Side-chain changes in a minibinder against a CGNR zinc finger protein

A tryptophan on a strand, amid a site otherwise built from loops and helices, is the landmark on this zinc finger CGNR domain-containing protein from Bacillales. The binder is a helical miniprotein of 68 residues. All the structures and binding effects described here are computed, and none has been measured.

The target sequence is: MTAEYDKLSMIADFFNTQDRRMRYEGDPGLEHLSEPRRLYEWFLQHQLIAASDTVSEEDLQLTRALRDELRRTIVNNEHDGPVHGDKLVELMSLFPFGIVFGEHSDQLIPLVENGRKGLANLLAQVFDLRRANLWHRIRVCTAEDCQWVFVDRSRPGTGRWCSMKACGNRAKNKTFREKRKSETGM

The starting binder is: MEILEKMTEEELNEMLDQLEEMEQLLDKMENESKEAGIDDDEAEDYFTPYRKEVVWFSMDVFIVRRRK

This is the structural model for those sequences.
Amino acid sequence: MTAEYDKLSMIADFFNTQDRRMRYEGDPGLEHLSEPRRLYEWFLQHQLIAASDTVSEEDLQLTRALRDELRRTIVNNEHDGPVHGDKLVELMSLFPFGIVFGEHSDQLIPLVENGRKGLANLLAQVFDLRRANLWHRIRVCTAEDCQWVFVDRSRPGTGRWCSMKACGNRAKNKTFREKRKSETGM
Amino acid sequence: MEILEKMTEEELNEMLDQLEEMEQLLDKMENESKEAGIDDDEAEDYFTPYRKEVVWFSMDVFIVRRRK
């Protein structure tokens, strides 16, 4: 359980490397993976590459593309279903794996190197989470100015906001008050 | 974020504790406003921006701590 939630947390952090929070109207948010050096640091921090590995501009572009396509799969993630979308299938085909049977566990071993290996290791963890029926725990906050990706620990597994008090109530109250003001003039 | 990156895990944990206390204080102040007769919607509107700042800053702290 703890190891699985560590994986879930790392995946949520991956999505949040693109911070979509709007502190003001029109805020474009922040791209934390702004250059290969930032991606190298992120991969190394999460032990997805070794210190001797290198990360290229191509690796960065593939990572951002995969992040975008994977984000599409979590919007309607109430249960783990088949993957759709030609772009995602095409991207995933770039990451061949071998299989190693071990004494303690079996492993998928990336057959690519350097920064592409980092991304393959990330995908292997997504694979593990989907097989464990846990992918649906990765949720996107439905508040339009937030969109933070979080791990849903609730029993139903259908949480809609990263925080009810910060995002859920704010989103509901803004819409309700605008409607009430226009109807009552009060 | 740069300032948070320089902090130790222990300092970040202390900051998370303080942020939790701030959120609880906001809950208390909002409830006291409602008990004093302030309209529920108006009290919520007044405190909501501060809750957002506390929660969103906590997200930043969690991200940095997780990277330690």

Each variant is made from the best design so far, the incumbent, and compared with it. Mutations are always in the binder, and they carry forward only when their variant becomes the incumbent.

Arg51→Phe + Arg66→Ser, both in the third helix, is predicted to enhance affinity and becomes the incumbent. Arg51 holds a positive charge close to target Lys165, whereas the phenylalanine packs against that lysine, Ala166 and Arg170. Ser66 gives up the arginine's salt bridge to target Asp13, and the binder shifts on the surface. Trading repulsion for nonpolar packing plausibly outweighs the lost bridge, though the two mutations cannot be separated.

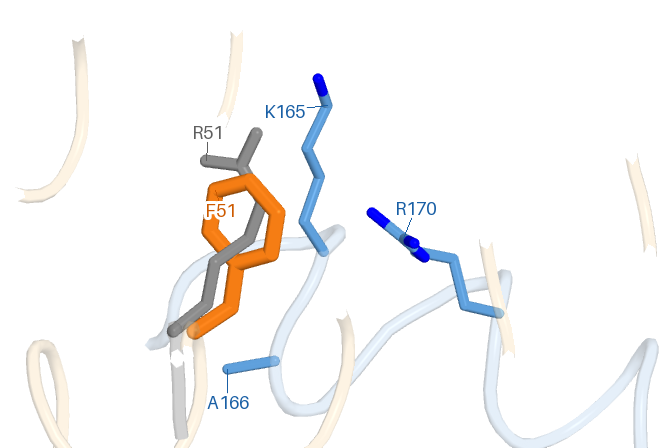
Arg51→Phe beside target Lys165, Ala166 and Arg170, with the old side chain gray, the new one orange and target residues blue. Only one of the repeated predictions is pictured each time, with dashes for its possible hydrogen bonds; the discussion ignores those that don't recur across predictions.

For Asp41→Ala + Lys52→Asn, the modelled outcome is a wash. The third helix loses two salt bridges, from Asp41 to target Arg177 and from Lys52 to target Asp145. In exchange, Asn52 hydrogen bonds to the target's Arg170 and the backbone of Ala166, and the pose adjusts. The new polar contacts may roughly repay the old.

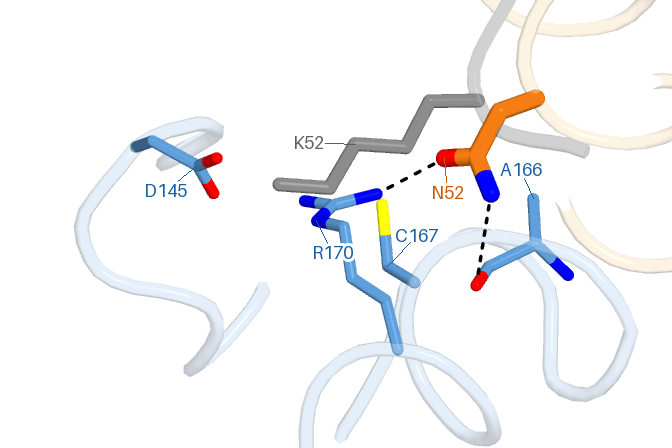
Lys52→Asn with target Asp145, Ala166, Cys167 and Arg170.

With Glu9→Arg + Phe62→Gln, predicted binding comes out far stronger, and this variant takes over. Position 9, in the second helix, goes from no stable contact to grazing target Gln45. Position 62, in the third, exchanges packing against target Trp161 for a light touch on Trp148. The binder moves again, its Glu30 switching from target Arg170 to Lys165 and its Asp41 leaving target Arg177. These contacts do not explain so large a gain.

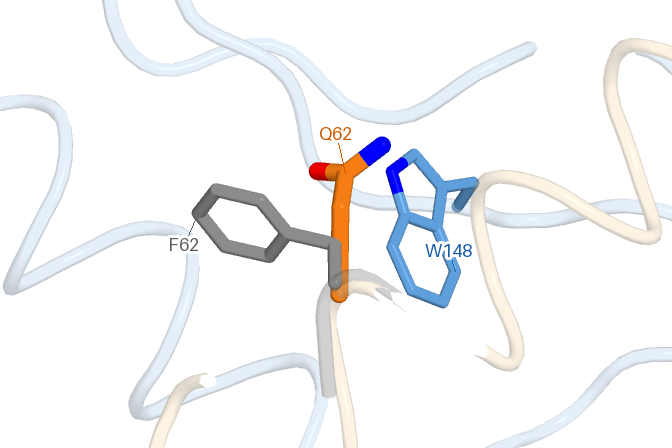
Phe62→Gln near target Trp148, with the old binder laid onto the new pose.

Asp27→Glu + Met59→Leu gives an interface expected to be far worse than the incumbent's. In the second helix, Glu27 only brushes target Lys165, where the aspartate forms a salt bridge. In the third, Met59 lies against target Arg21, Trp148 and Cys162, but leucine reaches only the tryptophan. Binder Ile63 also loses target Asp19 and His32. A shorter, branched side chain may fit poorly at 59, although either mutation could contribute.

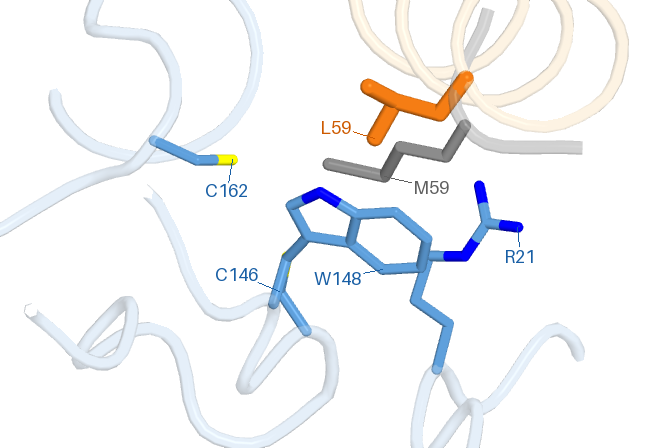
Met59→Leu among target Arg21, Cys146, Trp148 and Cys162.

The pair Glu5→Phe + Lys68→Arg underperforms the incumbent in the predictions. Glu5, in the first helix, forms a salt bridge with target Arg38, while phenylalanine finds no lasting partner. At the binder's tail, position 68 goes from skimming target Gln45 to a backbone hydrogen bond with it. Binder Arg67 gains a hydrogen bond to the backbone of target His32 but loses its bridge to target Glu41. The lost charge pairs may be worth more than the added bonds.

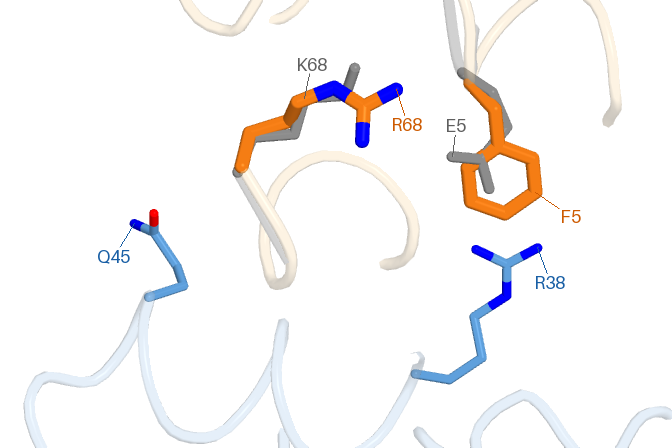
Lys68→Arg and Glu5→Phe with target Arg38 and Gln45.

Met59→His + Arg67→Phe is computed to be a better binder and becomes the incumbent. His59 keeps the methionine's packing partners and adds a hydrogen bond to target Trp148. At the end of the third helix, Arg67 pairs with target Glu41 but also sits against the like-charged Arg38. Phenylalanine drops both charge interactions and settles among target Thr17, His32, Leu33, Arg38 and Trp42, a patch that looks well suited to an aromatic ring. Both changes are plausible contributors.

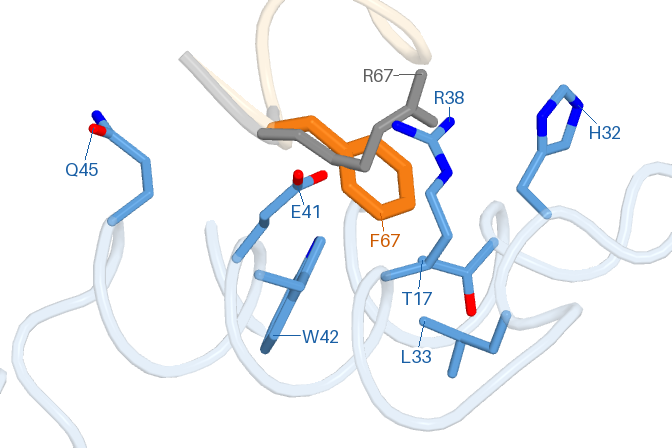
Arg67→Phe with target Thr17, His32, Leu33, Arg38, Glu41, Trp42 and Gln45.

Phe51→Asp + Phe67→Glu is predicted to reduce affinity sharply. The variant cannot be placed reliably on the target, so there are no new contacts to read. In the incumbent, Phe51 covers target Lys165 and Ala166, and Phe67 occupies the patch around target Leu33 and Trp42. Carboxylates are costly to strip of water and presumably make poor substitutes for these rings.

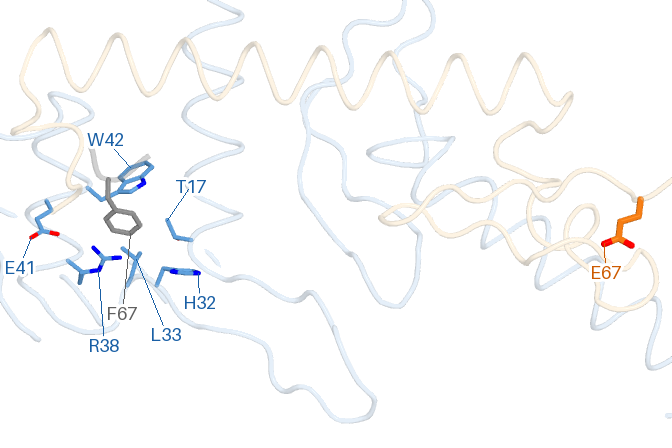
Phe67→Glu laid onto the earlier design's pose, with target Thr17, His32, Leu33, Arg38, Glu41 and Trp42.

For Glu23→Asp + His59→Gln, the computed result is neither gain nor loss. Binder Glu23, in the second helix, has only a marginal contact with target Ser163 to lose. Gln59 still packs against target Arg21 and Trp148, but lets go of Cys162 and moves its hydrogen bond from the tryptophan to the arginine. A side chain that both packs and hydrogen bonds seems adequate here, even without a ring.

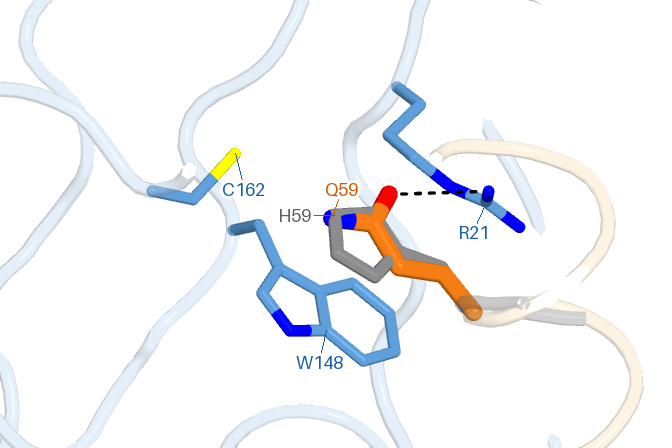
His59→Gln with target Arg21, Trp148 and Cys162.

With His59→Phe + Asp60→Trp, modelled binding is much weaker. Phe59 stays against target Arg21 and Trp148, without the hydrogen bond or the Cys162 contact. Next door, Asp60 bridges to target Arg21 and Arg23, whereas tryptophan merely grazes Arg21 and His32. Binder Trp56 also slips off target Met22. Removing the acid from this arginine pair is a likely cost, though its share is uncertain.

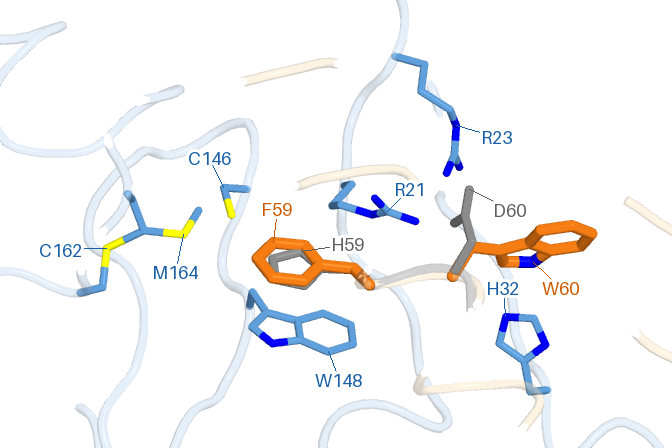
His59→Phe and Asp60→Trp with target Arg21, Arg23, His32, Cys146, Trp148, Cys162 and Met164.

Phe51→Asp + Val55→Phe yields a poorer predicted interface than the incumbent. Asp51 retains target Lys165 but loses Ala166, and it forms no salt bridge despite the opposite charge. One helical turn along, Phe55 adds target Cys162 to the valine's contacts with Ser163 and Ala166. Either that extra packing fails to make up for the ring lost at 51, or the bulk at 55 is itself unwelcome.

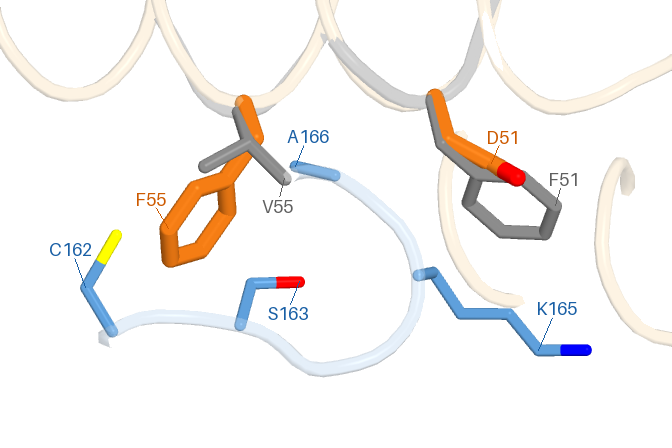
Val55→Phe and Phe51→Asp against target Cys162, Ser163, Lys165 and Ala166.

The combination Trp56→Glu + Phe67→Glu falls far behind the incumbent in computed binding. Trp56, midway along the third helix, spreads across target Arg21, Met22, Arg23, Asp145 and Cys146, and glutamate preserves only the backbone hydrogen bond to Arg21. Glu67 hardly reaches the patch that phenylalanine fills. The binder's Glu5 and Ser66 also lose their bonds to target Arg38 and Trp42, respectively. The loss of two broad aromatic contacts is the natural reading.

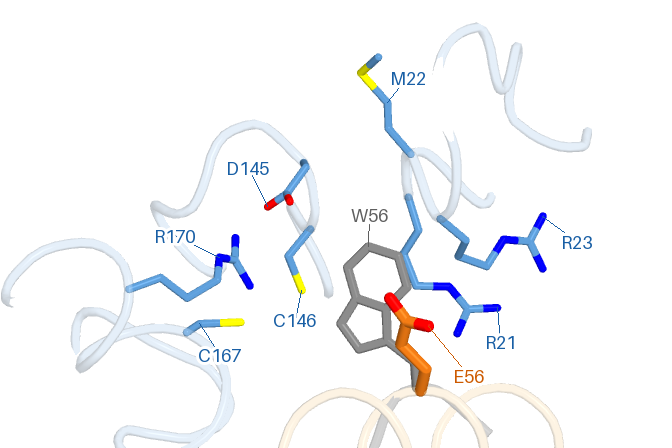
Trp56→Glu with target Arg21, Met22, Arg23, Asp145, Cys146, Cys167 and Arg170.

Lys52→Glu + Phe67→Gln is expected to be a much worse binder. The charge reversal at 52 looks reasonable locally, giving up the bridge to target Asp145 but turning repulsion from Arg170 into a salt bridge. Gln67, however, only skims target His32 and Gln45, and the same bonds from binder Glu5 and Ser66 disappear. Since glutamine is neutral, this suggests that lost packing at 67 matters even without an added charge.

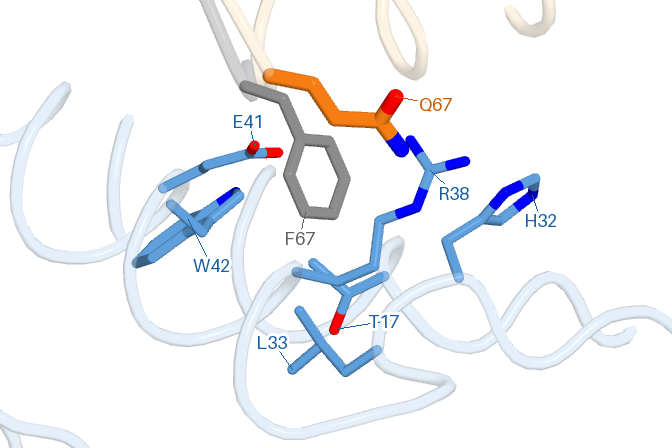
Phe67→Gln with target Thr17, His32, Leu33, Arg38, Glu41 and Trp42.

Phe51→Leu + Lys68→Tyr lowers the predicted affinity. Tyrosine at the tail makes the same glancing contact with target Gln45 as lysine. Leu51 holds target Lys165 but misses Ala166, as aspartate does, and new bonds from binder Asp41 and Glu44 do not compensate. Being hydrophobic may not be enough at 51, where the reach and flat face of the ring appear useful.

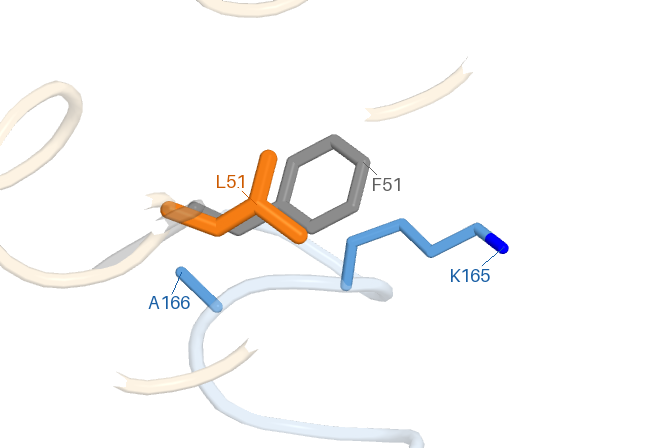
Phe51→Leu beside target Lys165 and Ala166.

For Thr48→Leu + Ser66→Thr, the modelled comparison is a draw. Leu48, in the third helix, adds target Ala166 to the existing contact with Arg170. In the incumbent, Ser66 rests on target Asp13 and hydrogen bonds to Trp42; threonine keeps both and adds hydrogen bonds to Asp13 and His46. The richer contacts bring no clear advantage, perhaps because such bonds largely replace ones made to water.

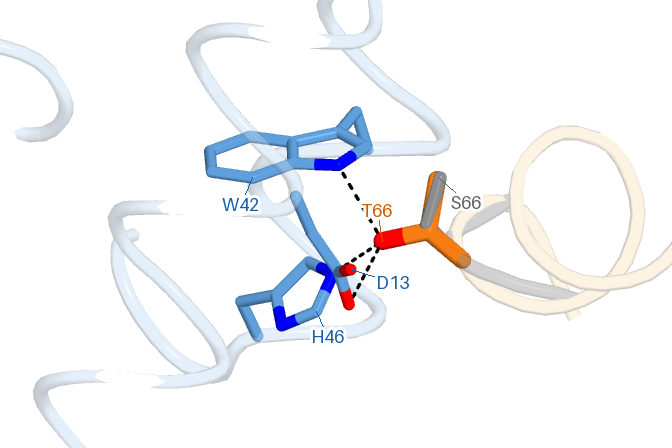
Ser66→Thr with target Asp13, Trp42 and His46.

With Trp56→Phe + Phe67→Asp, binding is computed to be far weaker. No dependable bound arrangement emerges, so any explanation rests on the incumbent. Phenylalanine offers less surface than tryptophan to span the target loops carrying Met22 and Cys146, and aspartate brings a short, charged group to the patch by target Leu33. With 67 changed as well, we cannot tell whether a smaller ring at 56 would be tolerated.

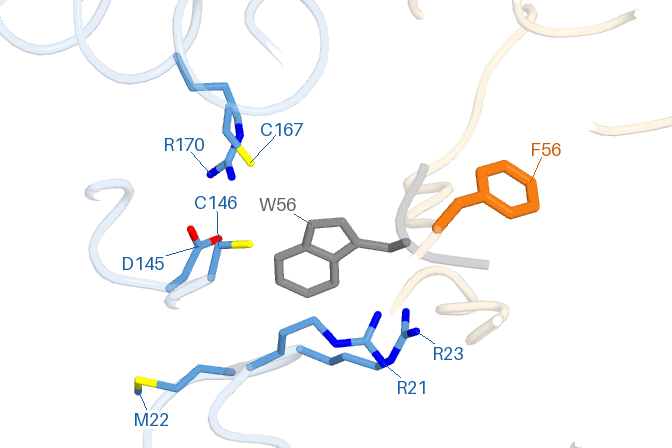
Trp56→Phe laid onto the earlier design's pose, with target Arg21, Met22, Arg23, Asp145, Cys146, Cys167 and Arg170.

Phe51→Pro + Asp60→Thr leaves a predicted interface far below the incumbent's. Proline loses the ring's hold on target Lys165 and Ala166 and may distort the helix, although binder Tyr50 picks up the lysine. Thr60 offers a hydrogen bond to target Arg21 in place of salt bridges to Arg21 and Arg23. The disturbance extends to binder His59, which loses its packing against target Arg21 and its hydrogen bond to Trp148.

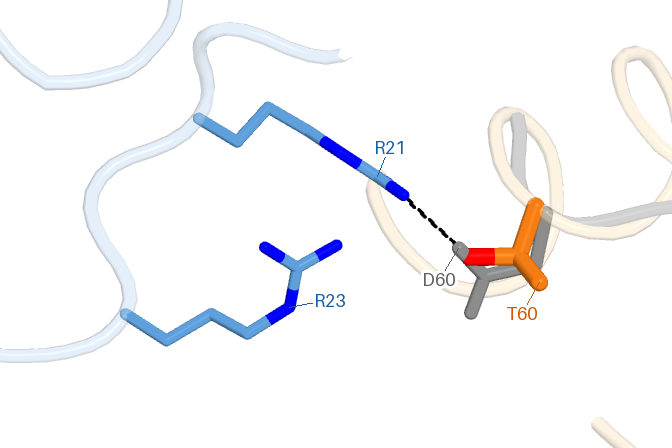
Asp60→Thr with target Arg21 and Arg23.

The pair Asp27→Ala + Lys68→His roughly matches the incumbent in modelled binding. Alanine removes the salt bridge to target Lys165, while histidine, like lysine, just brushes target Gln45. The bridge appears dispensable, possibly because binder Glu30 also pairs with Lys165. That points toward Leu59 as the larger problem in Asp27→Glu + Met59→Leu, although the background differs.

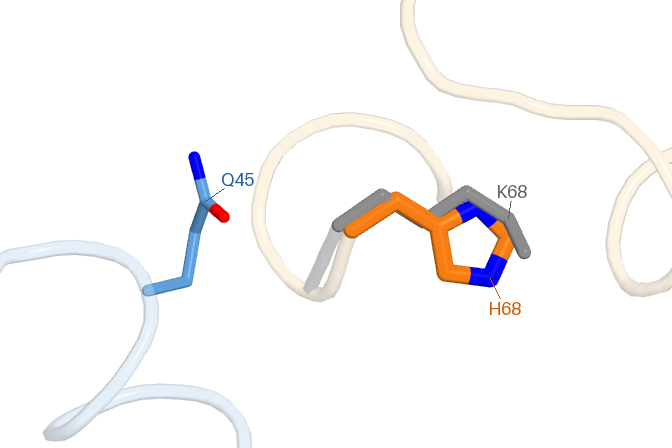
Lys68→His near target Gln45.

Asp27→Met + Ser66→Thr is expected to be a neutral change. Met27 replaces the bridge to target Lys165 with a faint contact, Thr66 again hydrogen bonds to target Asp13, Trp42 and His46, and binder Glu5 loses its bridge to target Arg38. Both mutated positions seem to allow some latitude.

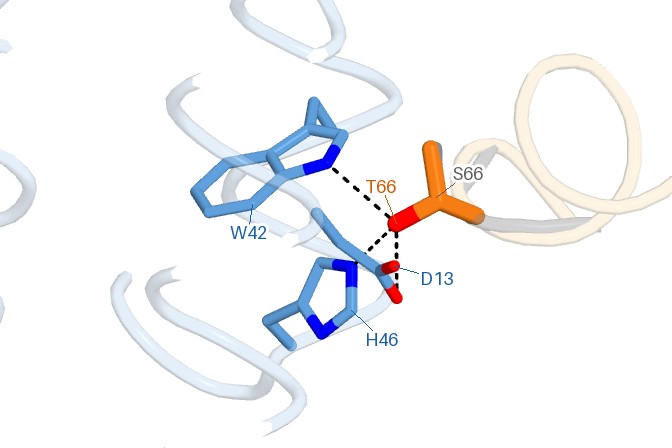
Ser66→Thr among target Asp13, Trp42 and His46.

The best design overall is the incumbent established by Met59→His + Arg67→Phe, which also carries Glu9→Arg, Arg51→Phe, Phe62→Gln and Arg66→Ser. It is predicted to bind far better than the start, and its interface is modelled with confidence.

Its sequence is: MEILEKMTREELNEMLDQLEEMEQLLDKMENESKEAGIDDDEAEDYFTPYFKEVVWFSHDVQIVRSFK

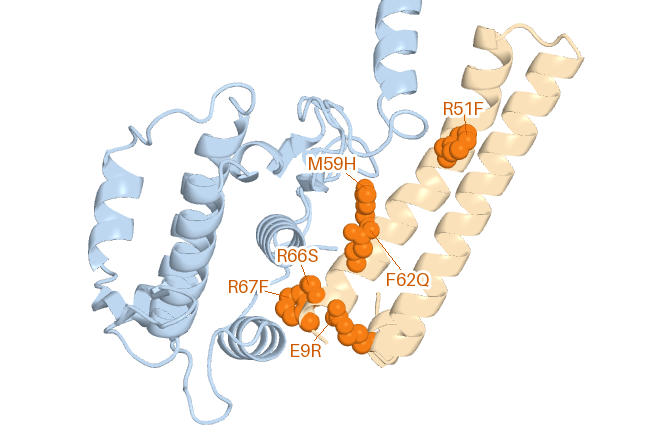
The whole final complex, with the target pale blue, the binder pale orange and side chains that differ from the start as orange spheres.

The predictions favor a binder that presents aromatic side chains along one helix: Phe51 against target Lys165 and Ala166, Trp56 across the target's Met22 and Cys146 loops, and Phe67 in the patch around target Leu33 and Trp42. Between them, they favor an acid at 60 for target Arg21 and Arg23, and histidine or glutamine at 59 to pack and hydrogen bond beside target Trp148. Arg9 and Gln62 are worth keeping together, though their benefit is unexplained. Binder positions 27, 48 and 66 look more forgiving. Because the mutations come in pairs, each assignment is an inference, but the predictions argue against small or acidic replacements for the aromatics, glutamine at 67, leucine or proline at 51, leucine or phenylalanine at 59, and loss of the negative charge at 60.